Side-chain replacements in a minibinder against an Ekhidna response regulator receiver domain

The target is a response regulator receiver domain-containing protein from Ekhidna, possibly one domain of it: MSKEYQYLIIEDDPAFVEILKVIMAKVPEMKLIGISDNTVDAAKRIDMDKPEVLLLDINISGLEGPEVLEISEHKPLTIVISSHPEEVMDNYDVEYVAFIQKPLKNAEQLVNAIHKCINLI

The starting design is a 71-residue minibinder: MPKRLDGYTPEERRAELERRRRSVGNALIFLANEIYQAERRGAPRAELDYLRDVFRRNFAIMLEVRAQLAQ

Folding the sequences together gives this model.
């Protein structure tokens, strides 16, 4: 009776996606359902698959990540990950569980944020 | 709208390559530490092989980015 939860990555940097996958392998309850770098497709995937958790980079090239959540009807528990300070989120009307500033020094911040999301499901 | 590198001006192309170099560099540092910690705790061979493979893939990307910056 394993509990499995679905998560989606919104990120256009392949190197950082690899890092996210390495970290998320430490949390076997989380199953990756996709990686998106396109606002329209990301919002459609969120509404189709209804993932419990979203890992969101707010500085996707040519795509503003938080705007995906303004488009989608389903609102996953969201962890924002960004090279910018958290104050940039003041420009958006979105809720998030945790904000993590890049670069990541180790897995702990994200693993802790994921467990926080799991406790809220 | 995001563009691939073939649509960039020379200045935009170089700036994007520098961004990718920094990002891959950060990834390699993170992975080196993960491998070091996994070795210290005696992690299974499968885990070490996975981490080393991810590292090698990113190292290849770094070499490519550096080669393009040298052109």
């Amino acid at each position: 009776m394993s509990k499995e939860y679905q998560y989606l990555i919104i990120e256009d940097d392949p190197a950082f996606v690899e890092i996210l996958k390495v970290i998320m392998a430490k949390v076997p309850e989380m199953k990756l359902i996709g990686i998106s770098d396109n606002t329209v497709d990301a919002a459609k995937r969120i509404d189709m698959d209804k993932p419990e958790v979203l890992l969101l980079d707010i500085n996707i090239s040519g795509l503003e990540g938080p705007e995906v959540l303004e488009i989608s009807e389903h609102k996953p528990l969201t962890i924002v990950i960004s090279s910018h300070p958290e104050e940039v989120m003041d420009n958006y009307d979105v809720e998030y569980v945790a904000f993590i500033q890049k670069p990541l020094k180790n897995a702990e911040q994200l693993v802790n944020a994921i467990h926080k999301c799991i406790n809220l499901i | 709208m995001p563009k691939r590198l073939d649509g960039y001006t020379p200045e935009e192309r170089r700036a994007e390559l520098e961004r990718r170099r920094r990002s891959v560099g950060n990834a390699l540092i993170f992975l080196a530490n993960e491998i070091y910690q996994a070795e210290r705790r005696g992690a299974p061979r499968a885990e070490l092989d996975y981490l080393r493979d991810v590292f090698r893939r990113n190292f290849a990307i770094m070499l490519e980015v550096r080669a393009q910056l040298a052109q």

The site on the target centres on a helical stretch bearing the nonpolar Ala15, Ile19, Val22 and Ile23, bordered by the charged Asp13, Glu18 and Lys26 and by a loop from Pro103 to Asn106. The binder lays two helices against it. Each candidate is made from the working design, the best so far, and compared with it. All structures and effects on binding described here are inferred by computation, not observed.

1. The first candidate combines Asn26Gln and Ala27Val in the binder's first helix with Tyr50His in its second. The original residues rest against the target's Pro103, Ile19 and Val22, respectively. Predicted affinity falls sharply, and no reliable bound structure emerges. A branched valine may crowd the space where alanine fits, but any of the three could be responsible.

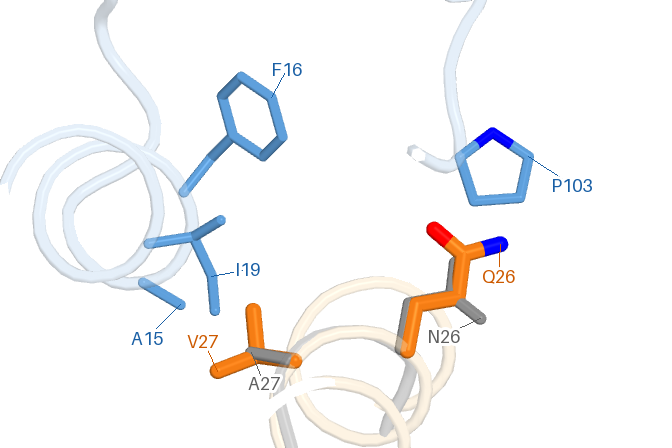
Ala27Val and Asn26Gln beside the target's Ala15, Phe16, Ile19 and Pro103, with old side chains gray, new ones orange and target residues blue. Only one of the repeated predictions is pictured each time, with dashes for its possible hydrogen bonds; some don't hold up in repeat predictions, and the text doesn't count them.

2. Pro2Lys, Arg19Asp and Phe30Asp come next. The binder's Pro2, in a loop, has no stable contact; on the first helix, Arg19 grazes the target's Asp13, and Phe30 lies against its Ile19, Ile23, Lys105 and Asn106. This candidate is predicted to bind far worse and cannot be placed with confidence. Burying a carboxylate between two isoleucines is a likely cost, and Asp19 may also repel the target's Asp13.

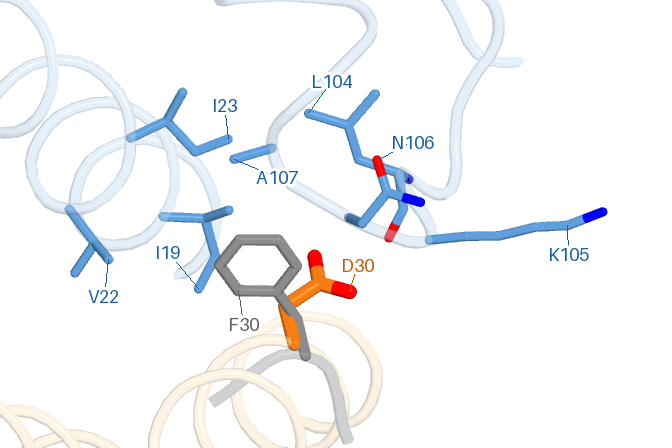
Phe30Asp, overlaid on the earlier pose, among target residues including Ile19, Ile23 and Lys105.

3. Phe30Trp enlarges the same ring, while Val54His and Asn58Trp alter the second helix, where Val54 meets the target's Val22 and Asn58 lightly touches its Ala15 and Glu18. The set is predicted to be very harmful. There is no dependable structure to inspect, but three larger side chains may be more than the interface can accommodate.

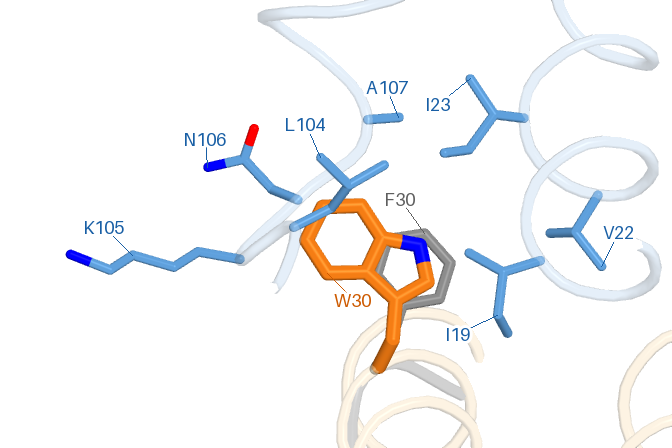
Phe30Trp on the earlier pose, with the target's Ile19, Val22, Ile23 and Leu104 to Ala107.

4. Arg57Phe alone replaces a second-helix residue that forms a salt bridge with the target's Glu18. Predicted affinity falls steeply, and the binder's placement becomes uncertain. Phenylalanine cannot pair with a carboxylate, which suggests that this charge pair helps hold the second helix on the site.

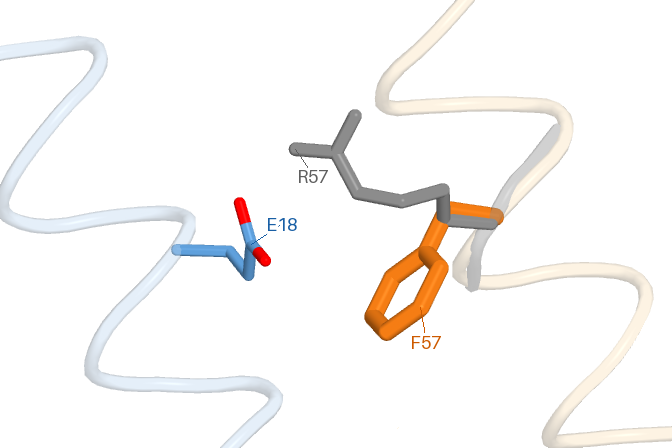
Arg57Phe on the earlier pose, next to the target's Glu18.

5. This candidate carries Met1Gln, Ala27Leu and Tyr50Phe. The binder's Met1 has no lasting contact, while Ala27 and Tyr50 meet the target's Ile19 and Val22. Together they are predicted to be harmless but no improvement, and none is kept. Leu27 reaches the target's Ala15, Glu18 and Ile19, Phe50 stays on Val22, and Gln1 brushes Pro14. The binder's Phe30 gains contact with Val22, but its Leu31 and Val54 lose their packing, so gains and losses may cancel.

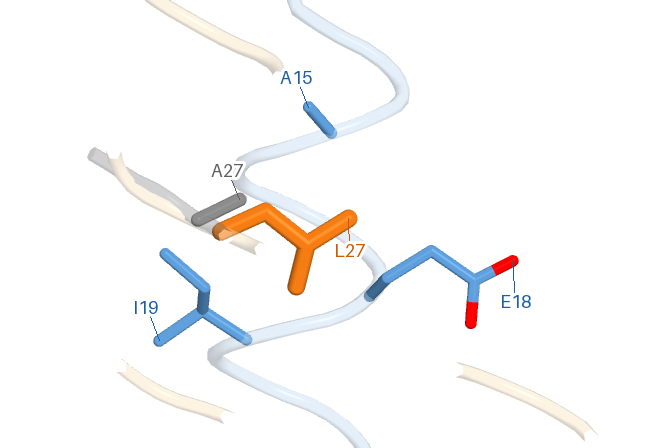
Ala27Leu with the target's Ala15, Glu18 and Ile19.

6. Tyr50Phe returns with Pro2Arg and Val54Glu. Pro2 has no regular partner, whereas Tyr50 and Val54 both lean on the target's Val22. The candidate is predicted to bind much worse, with no trustworthy pose. Since Phe50 is tolerated in candidate 5, suspicion falls on Glu54, which would put a negative charge against a nonpolar surface near the target's Glu18.

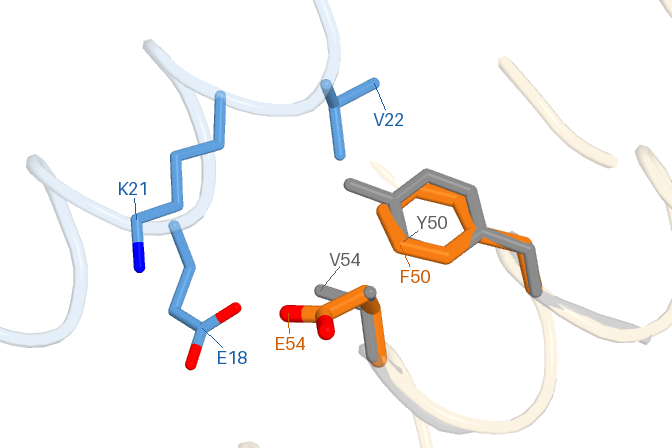
Val54Glu and Tyr50Phe on the earlier pose, with the target's Glu18, Lys21 and Val22.

7. Tyr8Gly changes a loop residue without stable target contact, while Leu31Ile and Val54His change residues that sit against the target's Ile19 and Val22. Predicted affinity falls a long way, leaving the complex poorly defined. Every candidate so far with a larger, more polar residue at binder position 54 fares badly, hinting that valine suits it, though other replacements are always present.

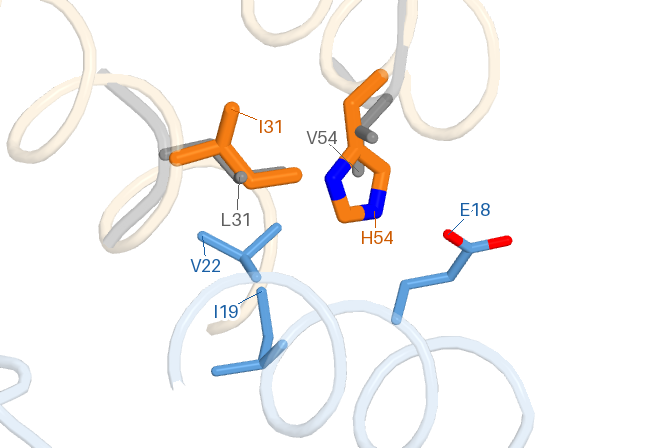
Val54His and Leu31Ile on the earlier pose, with the target's Glu18, Ile19 and Val22.

8. Pro2Gln is tried alone, at a loop position with no persistent contact. Predicted affinity is essentially unchanged, and the starting sequence remains the working design. Gln2 only skims the target's Pro14, probably too lightly to matter.

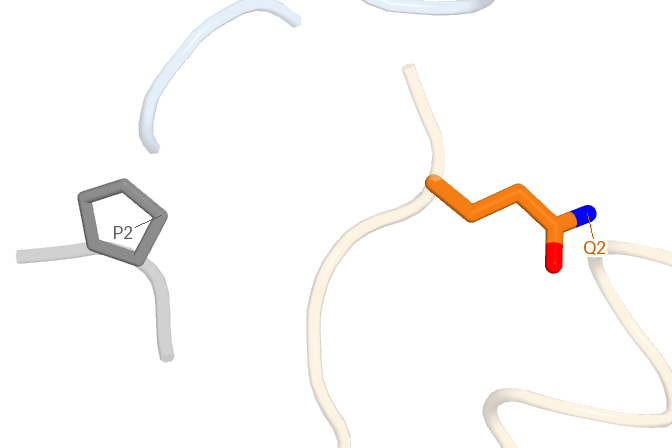
Pro2Gln, with the old binder overlaid on the new pose and no target residue near enough to draw.

9. Asn58Gln adds one methylene to a second-helix side chain that just reaches the target's Ala15 and Glu18. The candidate is predicted to bind far better and becomes the working design. Gln58 now sits firmly against Ala15. The extra length plausibly closes a gap while keeping a polar amide near Glu18.

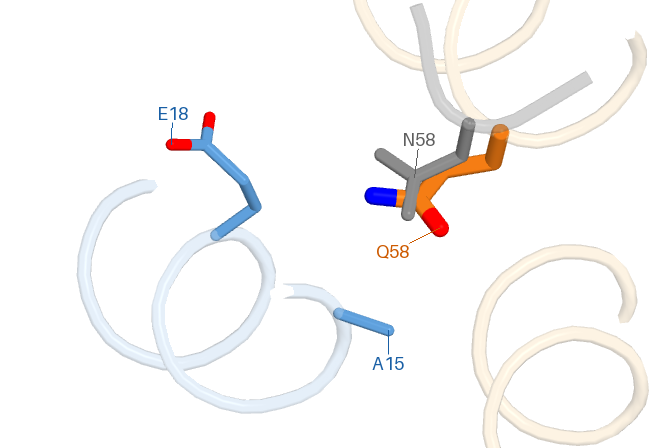
Asn58Gln with the target's Ala15 and Glu18.

10. Phe30Gln, Tyr50Met and Arg57Lys alter three contacts: Phe30 with the target's Ile19, Ile23 and Lys105 to Ala107, Tyr50 with its Val22, and Arg57 with its Glu18. The combination is predicted to be severely harmful, and no convincing complex results. Lysine keeps the charge and methionine is nonpolar, so losing the Phe30 ring is the likeliest cause, although it is not isolated here.

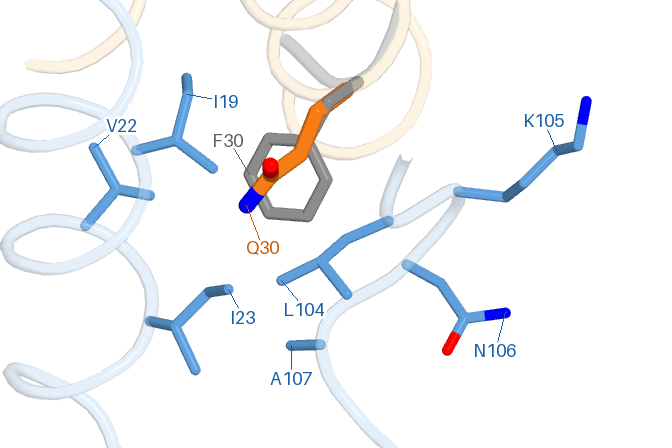
Phe30Gln on the earlier pose, among target residues including Ile19, Ile23 and Ala107.

11. Phe30Trp is now joined by Met1Val and Asn33Arg. Phe30 has the same partners as before, Met1 grazes the target's Pro14, and Asn33, on the first helix, grazes its Lys105 and Asn106. Predicted affinity falls greatly. Trp30 meets the target's Ile19, Val22, Ile23 and Ala107 but leaves Lys105 and Asn106. Val1 still brushes Pro14, Arg33 finds no steady partner, and the binder's Asn26 loses Pro103. The bulkier residues may push the helix off the target's loop.

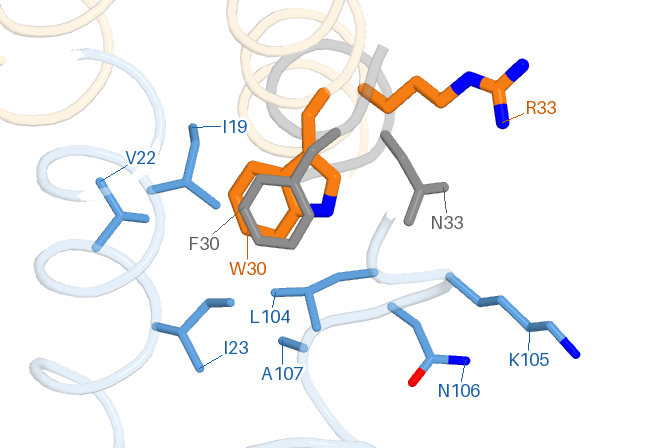
Phe30Trp and Asn33Arg with the target's Ile19, Val22, Ile23 and Leu104 to Ala107.

12. Met1Gln and Arg4Ser in the binder's opening loop accompany Ile29Gly in its first helix. Met1 faintly touches the target's Pro14, and the other two have no stable contact. The trio is predicted to be helpful, and all three pass into the working design. Gln1 remains a glancing contact, and Ser4 and Gly29 gain none, so the contacts do not explain the result.

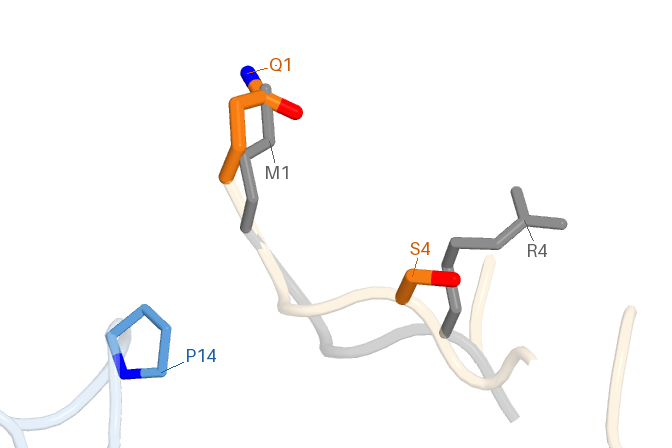
Met1Gln and Arg4Ser with the target's Pro14.

13. This candidate has Phe30Thr, Leu51Phe and Arg57Val. Phe30 now nestles among the target's Ile19, Val22, Ile23 and Lys105 to Ala107; on the second helix, Leu51 skims its Val22 and Arg57 pairs with its Glu18. It is predicted to bind far worse, with no settled pose. Removing both the ring and the salt bridge probably accounts for much of the loss.

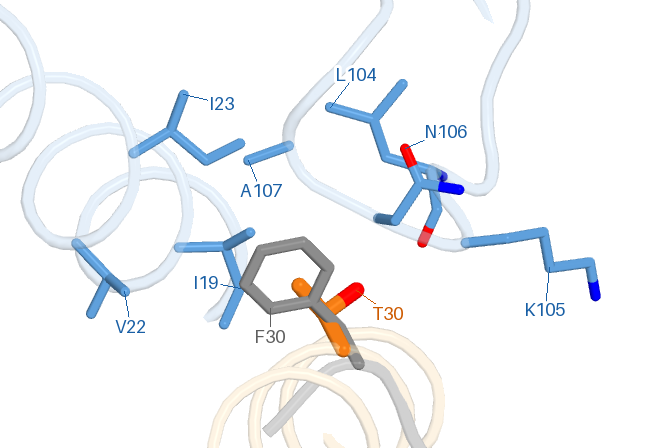
Phe30Thr on the earlier pose, among target residues including Ile19, Val22 and Ile23.

14. Phe30Ala by itself trims the side chain spanning the target's helix and loop to a methyl group. A large fall in predicted affinity follows, and the binder cannot be reliably positioned. Alanine suits a helix well, so the loss most likely reflects the nonpolar surface that the ring no longer buries.

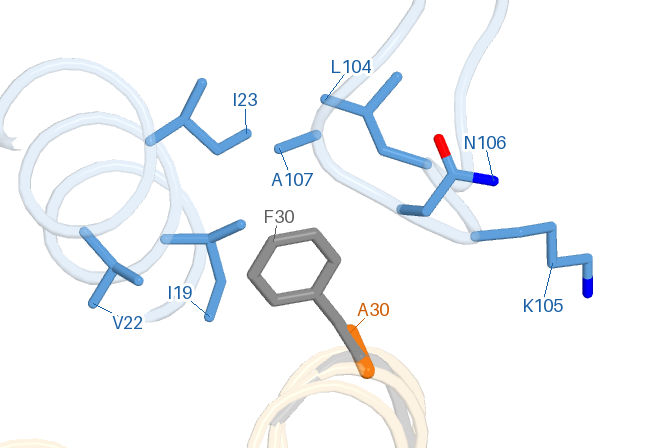
Phe30Ala on the earlier pose, with the target's Ile19, Val22, Ile23 and Leu104 to Ala107.

15. Phe30Ile, also alone, puts a branched aliphatic side chain between the same helix and loop. The candidate is predicted to bind worse, and phenylalanine stays. Ile30 contacts only the target's Ile19 and Leu104. Elsewhere, the binder's Asn26 hydrogen-bonds to the Leu104 backbone, its Leu31 and Glu34 settle against the target's Val22 and Lys26, and its Arg41 is no longer near the like-charged Lys26. Nonpolar bulk seems to preserve part of the fit without matching the ring's reach.

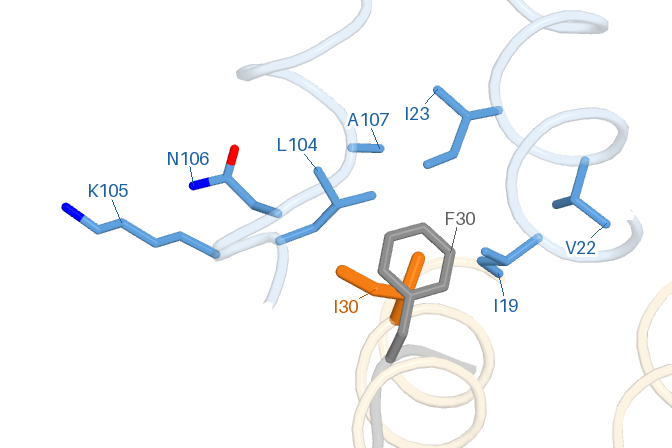
Phe30Ile among target residues including Ile19, Ile23 and Leu104.

16. Gln1Arg and Pro2Trp replace loop residues that lightly touch the target's Pro14, and Leu51Val shortens one that grazes its Val22. Predicted affinity rises, and all three are kept. Trp2 lies against the target's Pro14 and Ala15, while Arg1 and Val51 remain marginal contacts. The binder's Glu47 gains a salt bridge to the target's Lys26, its Phe30 adds Leu104, its Leu31 shifts from Ile19 to Val22, and its Asn26 loses Pro103. Aromatic rings pair well with proline, so Trp2 may contribute, but its share cannot be separated.

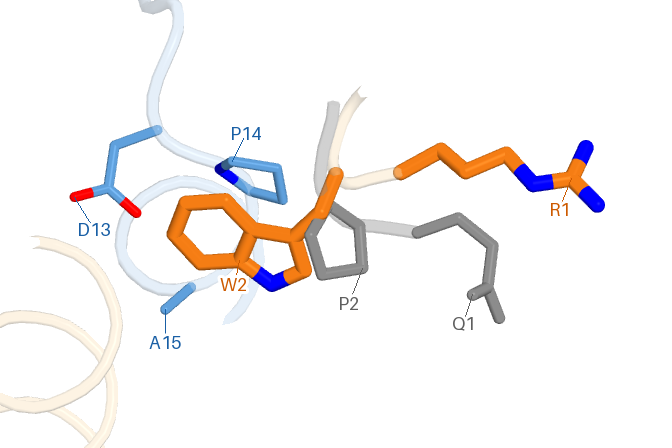
Pro2Trp and Gln1Arg with the target's Asp13, Pro14 and Ala15.

Candidate 16 is the best overall and is predicted to bind far better than the start, with a confidently modelled interface. It differs from the start by Met1Arg, Pro2Trp, Arg4Ser, Ile29Gly, Leu51Val and Asn58Gln.

Its sequence is: RWKSLDGYTPEERRAELERRRRSVGNALGFLANEIYQAERRGAPRAELDYVRDVFRRQFAIMLEVRAQLAQ

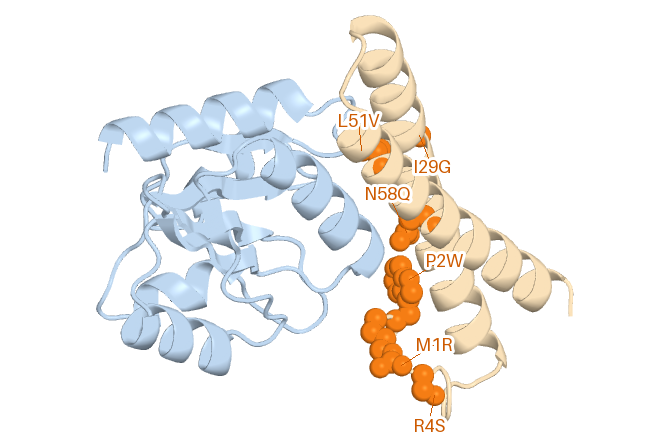
The final complex, with the target pale blue, the binder pale orange and side chains that differ from the start as orange spheres.

For this target, the predictions favor phenylalanine at binder position 30, bridging the target's Ile19 and Ile23 and its Leu104 to Ala107; arginine at 57, paired with its Glu18; and glutamine at 58, against its Ala15. Single replacements support each of these. With less direct evidence, they favor a compact nonpolar residue at binder position 54 and an aromatic one at 50, both on the target's Val22, and tryptophan at 2 over its Pro14. Around this core, the final model has hydrogen bonds from the binder's Ser23 and Asn33 to the target's Asp13 and Lys105 backbone, and salt bridges from the binder's Glu34 and Glu47 to the target's Lys26 and from the binder's Lys3 to the target's Asp37. The predictions argue against shrinking Phe30 or giving up the charge at 57 and, from combined replacements only, against polar residues or tryptophan at 30 and larger polar residues at 54.